The target was ferrous iron transport protein A from Myxococcia.

Target sequence: MPSASDSSAPTVALDSLRAGERAVIATVEAEGALAQRLADLGFLPGTPISLLRRAPLGDPISFWLRGCELCLRGREARTVRVLRS

Starting nanobody, numbered sequentially along the chain: QVQLQESGGGLVQAGGSLRLSCTVSGRTSSIVMIGWFRQAAGKGREFVAAMGWNADFTYHTDSVKGRFTISKDSAKNTMYLQMNSLKPEDTAVYYCAHLGPTGGRNLEEAFANWGQGTQVTVSS

A model of the two together, with the target as the first chain:
């Protein structure tokens, strides 16, 4: 059954967080090389993450993950779905 | 091989309380998170709450915040959902499931090893 769960889903895109907001990674919608790179960087289910800051135009975005600061482009970050704390 | 078993459902009047249990057995080392879902008659499954198995994190969907609390007893390998101030719209079959390290494309697909469910009925 497709559909209605998307409009009521509890997750939000990682790039929609505000600065300082904390969350936990739930799923990654990316495919192919991006999915593999995100997994290699530690974007895995259950991983705590917080948005640190955005560049002035909103892209790229810095995150705190597993003791490191990492940057993603907005289009990359939106493939990561998170649960807000 | 992870097995999950729900218990604690029943009939309660609006305003009442129930505590659901999700008892976990088998190879628990693969568990990242335990989540509770519910399904009202004729509707899809709705994600309700989740808690990290070994990490200190919790989530509650907006409609249950302040009323439902998820917790665990590690000695008993059991995750609890304390449901207070129950409303008729909380009536559903409640399921627990676990999220492993690989996850999935969406939240419901990412959770696995669903229990058989426990009926919660809230009368007005």
């Amino acid at each position: 059954m497709p559909s209605a769960s998307d409009s009521s889903a509890p997750t939000v895109a990682l790039d929609s967080l505000r600065a300082g907001e904390r969350a936990v990674i739930a799923t990654v919608e990316a495919e192919g090389a991006l999915a593999q790179r995100l997994a290699d960087l530690g974007f895995l289910p259950g991983t705590p993450i917080s948005l640190l800051r955005r560049a002035p135009l909103g892209d790229p975005i810095s995150f705190w993950l597993r003791g490191c600061e990492l940057c993603l482009r907005g289009r990359e970050a939106r493939t990561v779905r998170v649960l807000r704390s | 091989q992870v097995q999950l078993q729900e218990s604690g459902g029943g009939l309660v009047q609006a305003g009442g309380s129930l505590r659901l249990s999700c008892t976990v057995s088998g190879r628990t080392s693969s568990i990242v998170m335990i989540g509770w879902f519910r399904q009202a008659a004729g509707k899809g499954r709705e994600f309700v709450a989740a808690m990290g198995w070994n990490a200190d994190f919790t989530y509650h969907t907006d409609s249950v915040k302040g009323r439902f609390t998820i917790s665990k007893d590690s000695a008993k390998n059991t995750m609890y959902l304390q449901m207070n101030s129950l409303k008729p719209e909380d009536t559903a079959v409640y399921y627990c499931a676990h999220l492993g390290p690989t996850g999935g494309r969406n939240l419901e697909e990412a959770f696995a090893n669903w229990g058989q469910g426990t009926q919660v009925t809230v009368s007005s």

All structures and effects on binding described here were predicted by computer, not measured in a lab.

The first variant, Leu107Phe, changed a leucine in the nanobody's CDR3 loop that rested on the target's Pro10 and Thr11. It ranked better and became the reference. Phenylalanine kept both contacts and added Ala26 and Leu83, although the binder's framework Phe47 lost touch with Leu83. The larger ring probably covered this mostly nonpolar patch more fully.

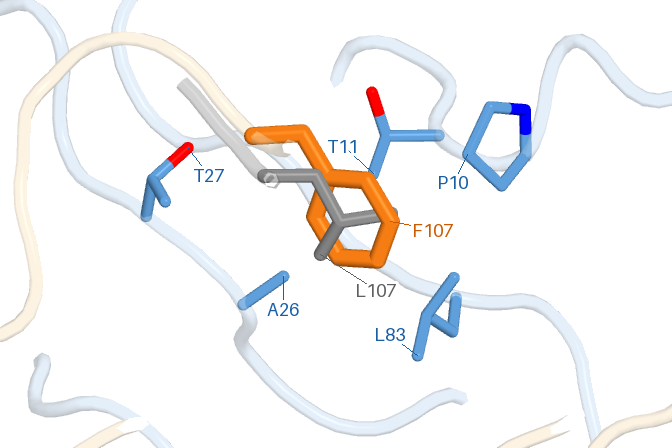
Leu107Phe beside the target's Pro10, Thr11, Ala26 and Leu83, with the old side chain gray, the new one orange and target residues blue. Dashes in these pictures mark polar contacts in a single prediction; only those that persist from model to model count as bonds in the text.

Phe107Asp replaced that ring, and its contacts from Pro10 to Leu83, with a small acid. This ranked far worse, with no reliable binding pose. Burying a charge against greasy side chains is costly, which likely compounded the lost packing.

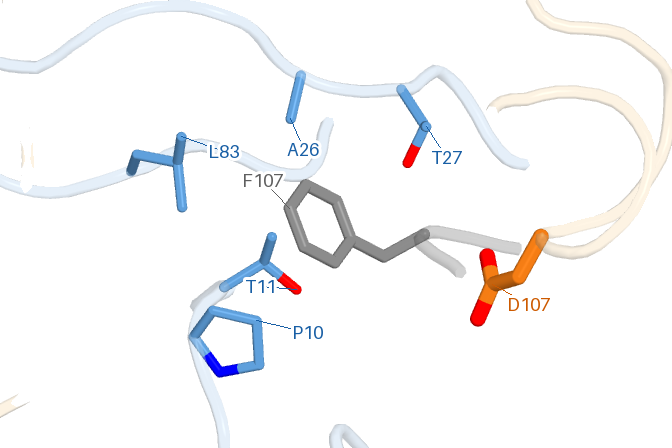
Phe107Asp, overlaid on the reference pose, near target Pro10, Thr11, Ala26 and Leu83.

In CDR2, Tyr59His altered a residue lying against the target's Pro10 and Leu83. The variant ranked better and took over as the reference. Histidine gave up Pro10 but kept Leu83 and formed a hydrogen bond to the backbone of the target's Arg84. Its compact ring seemed suited to both packing and polar bonding here.

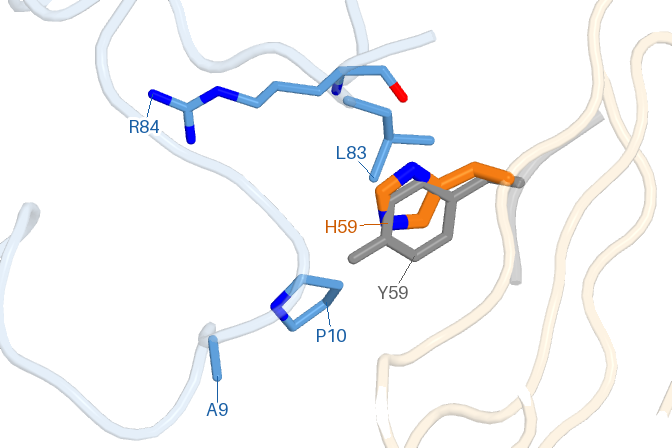
Tyr59His with target Pro10, Leu83 and Arg84.

Gly100Ile added a branched side chain in CDR3, where glycine had only grazed the target's Pro45. It ranked worse. Isoleucine found no lasting partner, and the binder's Arg105 lost its packing on Glu29 and Glu31 and its hydrogen bond to the Glu29 backbone. New contacts from the binder's Met33 to Leu83, and from its Phe57 to Leu83 and Ser85, did not compensate. The loop may have needed glycine's flexibility.

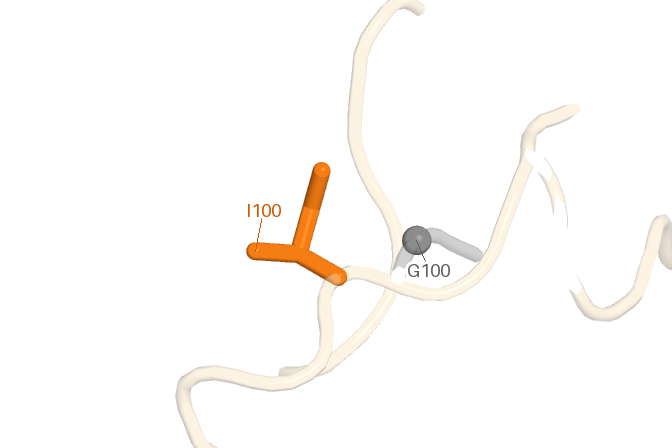
Gly100Ile, with no target residue near enough to show.

Leu99Pro/Thr102Val/Arg105Leu/Phe107Ile rewrote much of CDR3. Leu99 had leaned on the target's Pro45, Thr102 had brushed it, and Phe107 had covered the Pro10 patch. Arg105 had hydrogen-bonded to Thr27 and Glu29 and formed a salt bridge with Glu31. The result ranked far worse and could not be placed with confidence. Losing both the salt bridge and the ring was a plausible cause, though the swaps' effects could not be separated.

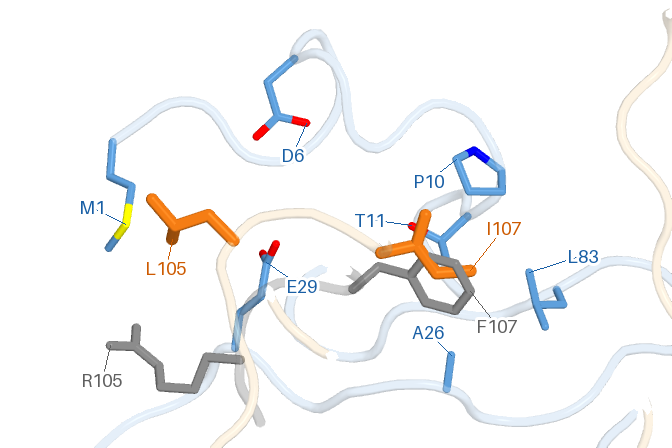
Arg105Leu and Phe107Ile, overlaid on the reference pose, near target Pro10, Thr11, Ala26, Glu29 and Leu83.

Phe107Trp enlarged the ring that sat on the target's Pro10, Thr11, Ala26 and Leu83. It ranked far worse, and no dependable pose emerged. Tryptophan's double ring was probably too bulky for the space.

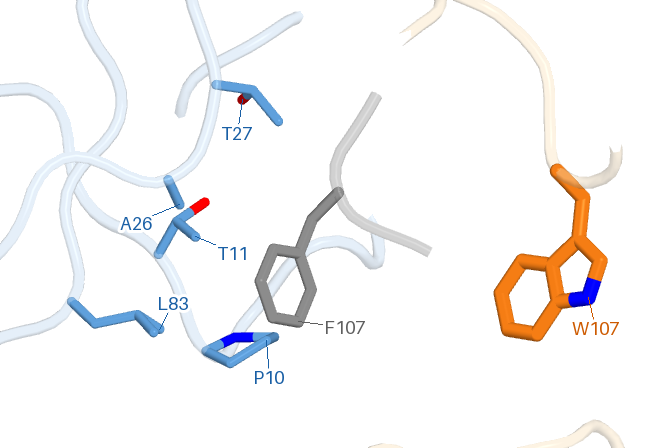
Phe107Trp, overlaid on the reference pose, among target Pro10, Thr11, Ala26 and Leu83.

His59Asp changed the CDR2 residue that touched the target's Leu83 and bonded to the Arg84 backbone. The ranking was far worse, and the binding position was uncertain. Tyrosine and histidine had both offered Leu83 a ring, whereas aspartate brought a charge and little surface to pack with.

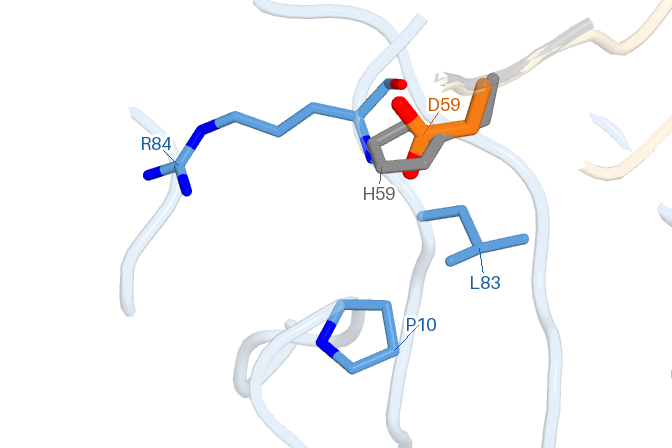
His59Asp, overlaid on the reference pose, near target Pro10, Leu83 and Arg84.

Phe57Tyr/Gly100Gln/Gly104Leu/Arg105Glu spanned two loops. In CDR2, Phe57 had rested on the target's Val24. In CDR3, Gly100 had skimmed Pro45, Gly104 had skimmed Thr27 and Val28, and Arg105 had paired with Glu31. This variant ranked far worse, without a credible pose. An acid facing Glu29 and Glu31 would be expected to repel them, but the other swaps may also have contributed.

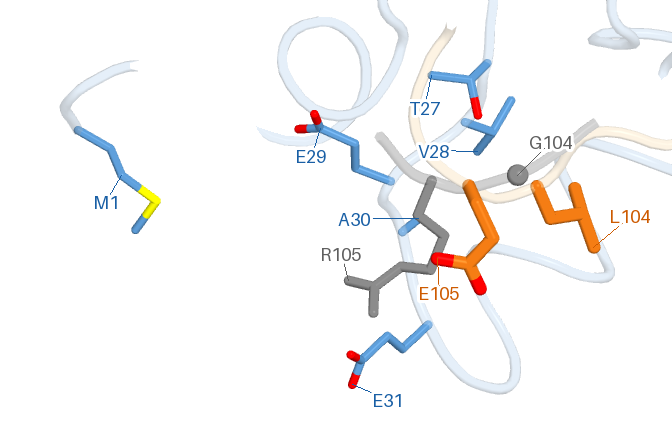
Arg105Glu and Gly104Leu with the target stretch from Thr27 to Glu31.

Met33Leu/Gly52Leu/Gly103Thr/Gly104Arg touched all three loops. Met33 in CDR1 had made only glancing contact with the target's Ile25, Ala26, Gly46 and Leu83, and Gly52 in CDR2 had no consistent partner. Gly103 had brushed Pro45, and Gly104 had brushed Thr27 and Val28. The combination ranked far better and became the reference.

Leu33 now pressed on Leu83, Leu52 on Val24 and Gly46, and Thr103 on Val28, while Arg104 made a backbone-to-backbone hydrogen bond with Val28. The binder's Phe57 also gained Leu83, Arg84 and Ser85. Filling loosely packed spots probably helped, though no single swap could take the credit.

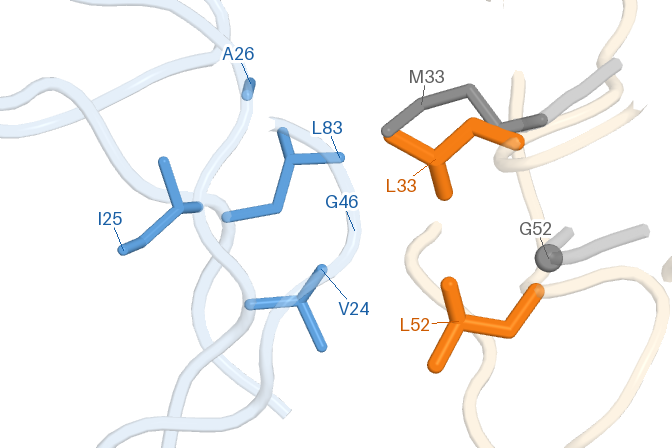
Met33Leu and Gly52Leu with target Val24, Ile25, Ala26, Gly46 and Leu83.

Phe57Pro/Pro101Glu/Thr103Ile/Arg105Thr replaced Phe57, now spread over the target's Val24 and Leu83 through Ser85, along with three CDR3 residues. Pro101 had grazed Pro45, Thr103 had met Val28, and Arg105 had held Glu31. It ranked far worse and yielded no trustworthy pose. The lost ring and salt bridge were both suspects.

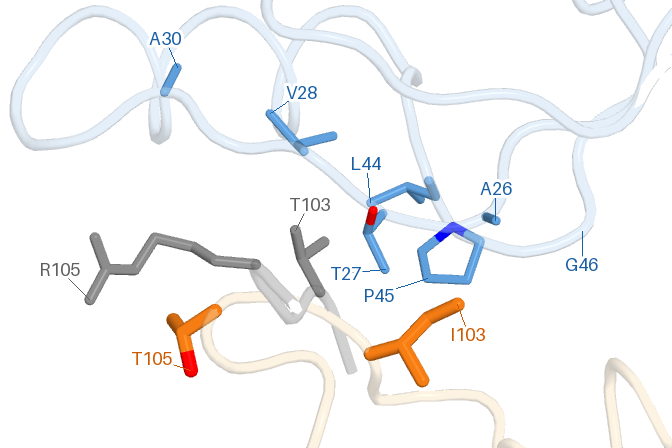
Arg105Thr and Thr103Ile, overlaid on the reference pose, near target Thr27, Val28, Ala30 and Leu44.

Gly100Arg put a long, charged side chain on the glycine that skimmed the target's Pro45. The variant ranked worse. Arginine made no more than that faint contact, and the binder's Thr103 and Arg104 both lost their hold on Val28. As with isoleucine, a side chain here apparently disturbed the loop further along.

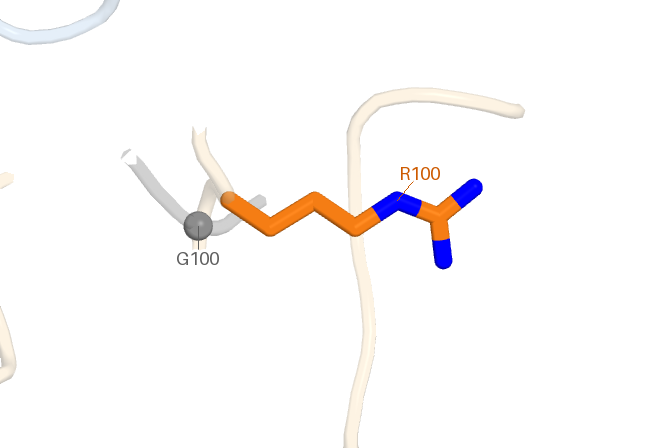
Gly100Arg, with no target residue close enough to draw.

Phe57Gln/Thr103Glu/Arg104Gln/Arg105Glu changed the ring over the target's Val24 and Leu83, both residues touching Val28, and the partner of Glu31. The outcome ranked far worse, with no convincing pose. Trading two positive charges for two negative ones near the target's glutamates was probably unfavorable, as was removing the ring, but neither was tested alone here.

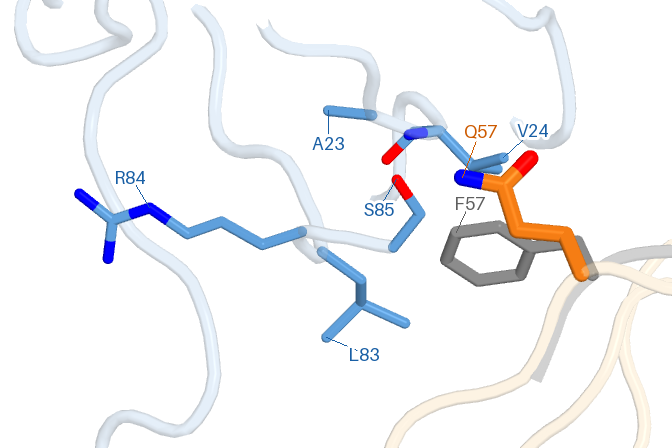
Phe57Gln, overlaid on the reference pose, near target Val24, Leu83, Arg84 and Ser85.

Phe107Asn placed a neutral amide where the ring had met the target's Pro10, Thr11, Ala26 and Leu83. It ranked far worse, leaving the pose unresolved. Charge alone therefore seemed not to explain the aspartate result: the patch appeared to need a nonpolar partner.

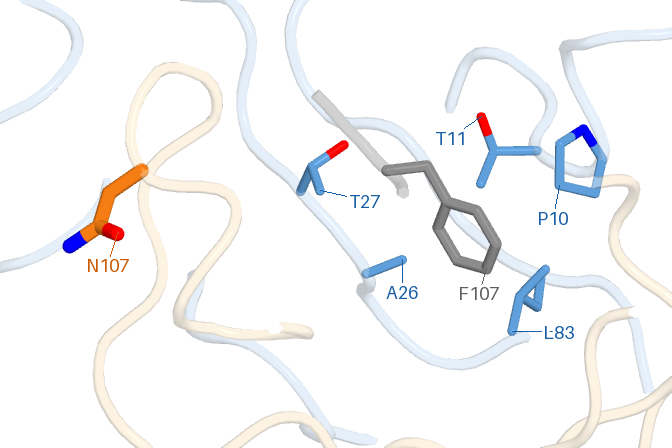
Phe107Asn, overlaid on the reference pose, among target Pro10, Thr11, Ala26 and Leu83.

Arg104Asp reversed the charge of the residue whose backbone bonded to the target's Val28. This ranked far worse. The hydrogen bond vanished, and aspartate only just reached Val28. Although the bond involved no side chain, an acid near the target's Glu29 and Glu31 may have pushed the loop away.

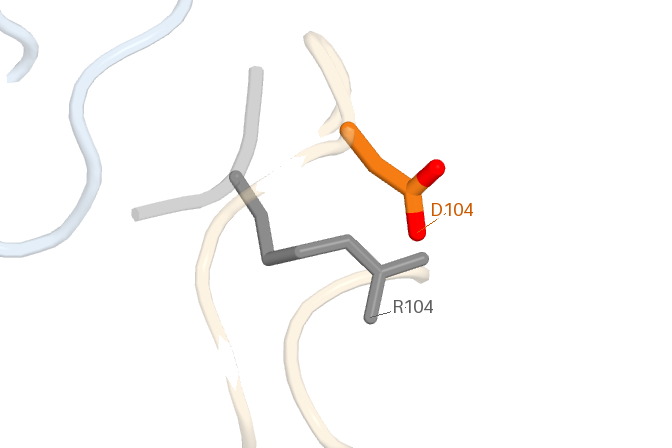
Arg104Asp, with the reference overlaid on the new pose and no target residue near enough to show.

Val32Ile/His59Tyr/Thr102Gly/Phe107Leu restored two starting residues and changed two others. Val32 in CDR1 had rested on the target's Gly46, His59 on Leu83 and Arg84, and Phe107 on the Pro10 patch, while Thr102 had brushed Pro45. The set ranked far worse and had no reliable pose. Undoing two earlier gains probably hurt, but the starting design had docked with Tyr59 and Leu107, so the reversions may not have been the whole explanation.

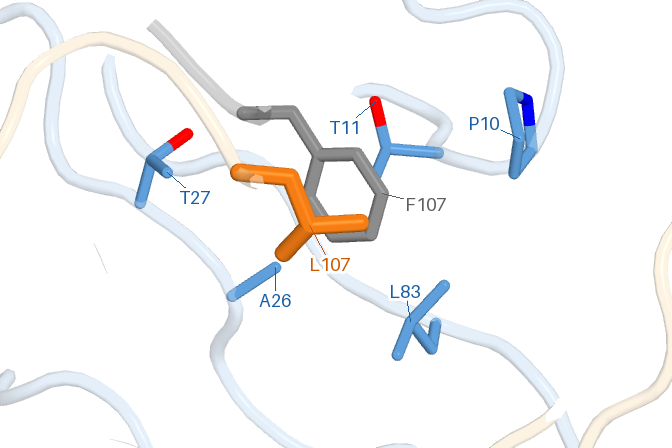
Phe107Leu with target Pro10, Thr11, Ala26 and Leu83.

Phe107Tyr added just a hydroxyl to the ring on the target's Pro10, Thr11, Ala26 and Leu83. It ranked far worse, and the binder shifted. Tyrosine lay against Ala26 and Pro45, with a backbone-to-backbone bond to Ala26. The binder's Asp56 gained a bond to Arg22 and its Thr102 packed against Pro45, but Thr103 and Arg104 lost Val28, and Arg105 lost Glu29. The original site seemingly could not accommodate a polar tip.

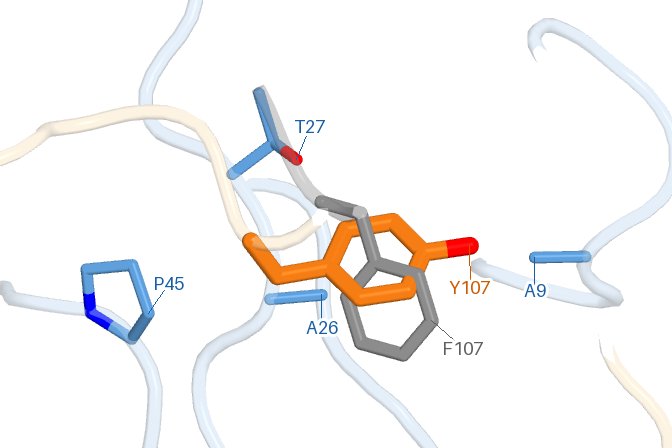
Phe107Tyr, with the reference overlaid on the new pose, near target Ala26, Thr27 and Pro45.

Leu99Pro changed the CDR3 leucine resting on the target's Pro45. The ranking was worse. Proline kept that contact, and the binder's Leu33, Thr103 and Phe107 even gained Gly46, Leu44 and Thr27, respectively. The contacts did not explain the decline; proline may have strained the backbone.

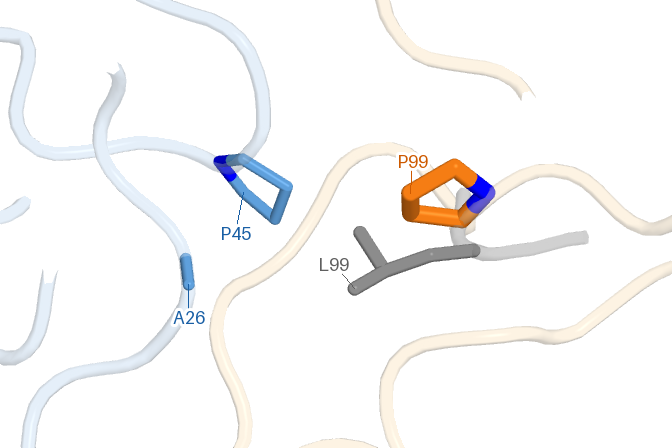
Leu99Pro beside target Ala26 and Pro45.

Phe57Asn put a small polar residue in place of the CDR2 ring covering the target's Val24, Leu83, Arg84 and Ser85. It ranked far worse, with no confident placement. As a lone swap, it suggested that the ring's broad nonpolar face was important to predicted binding.

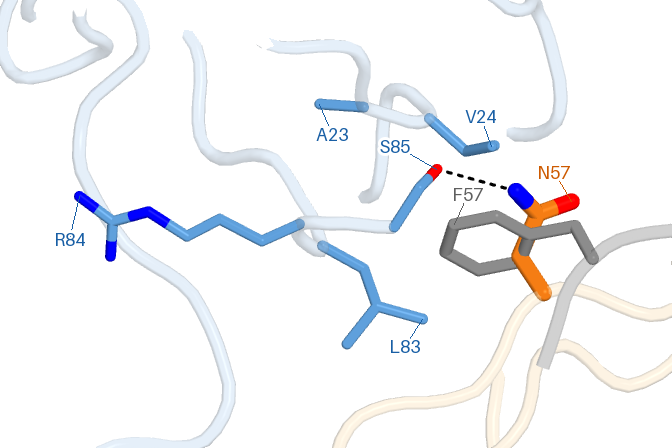
Phe57Asn with target Val24, Leu83, Arg84 and Ser85.

The best design overall carried Met33Leu/Gly52Leu/Tyr59His/Gly103Thr/Gly104Arg/Leu107Phe. It ranked far better than the start, and its interface was predicted with confidence.

Final sequence: QVQLQESGGGLVQAGGSLRLSCTVSGRTSSIVLIGWFRQAAGKGREFVAAMLWNADFTHHTDSVKGRFTISKDSAKNTMYLQMNSLKPEDTAVYYCAHLGPTTRRNFEEAFANWGQGTQVTVSS

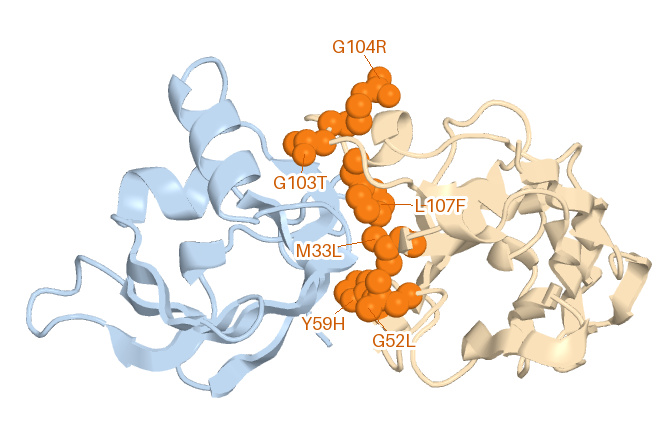
The final complex, with the target pale blue, the binder pale orange and side chains that differ from the start as orange spheres.

Against this target, the predictions favored close nonpolar packing around its Leu83, Val24 and Pro10. On the binder, that meant phenylalanine at 57 and 107, and histidine at 59 to reach the Arg84 backbone. Leucines at 33 and 52 added packing, though they were tested only as part of a group, and Val32, Phe47 and Leu99 covered the target's Gly46, Pro10 and Pro45. Along the target's Val28 to Glu31, the favored loop had Thr103 for packing, Arg104 for a backbone bond and Arg105 for a salt bridge, though position 105 was never changed alone.

The predictions argued against polar or oversized residues at binder position 107, a small polar residue at 57, aspartate at 59 or 104, proline at 99, and bulky replacements for Gly100.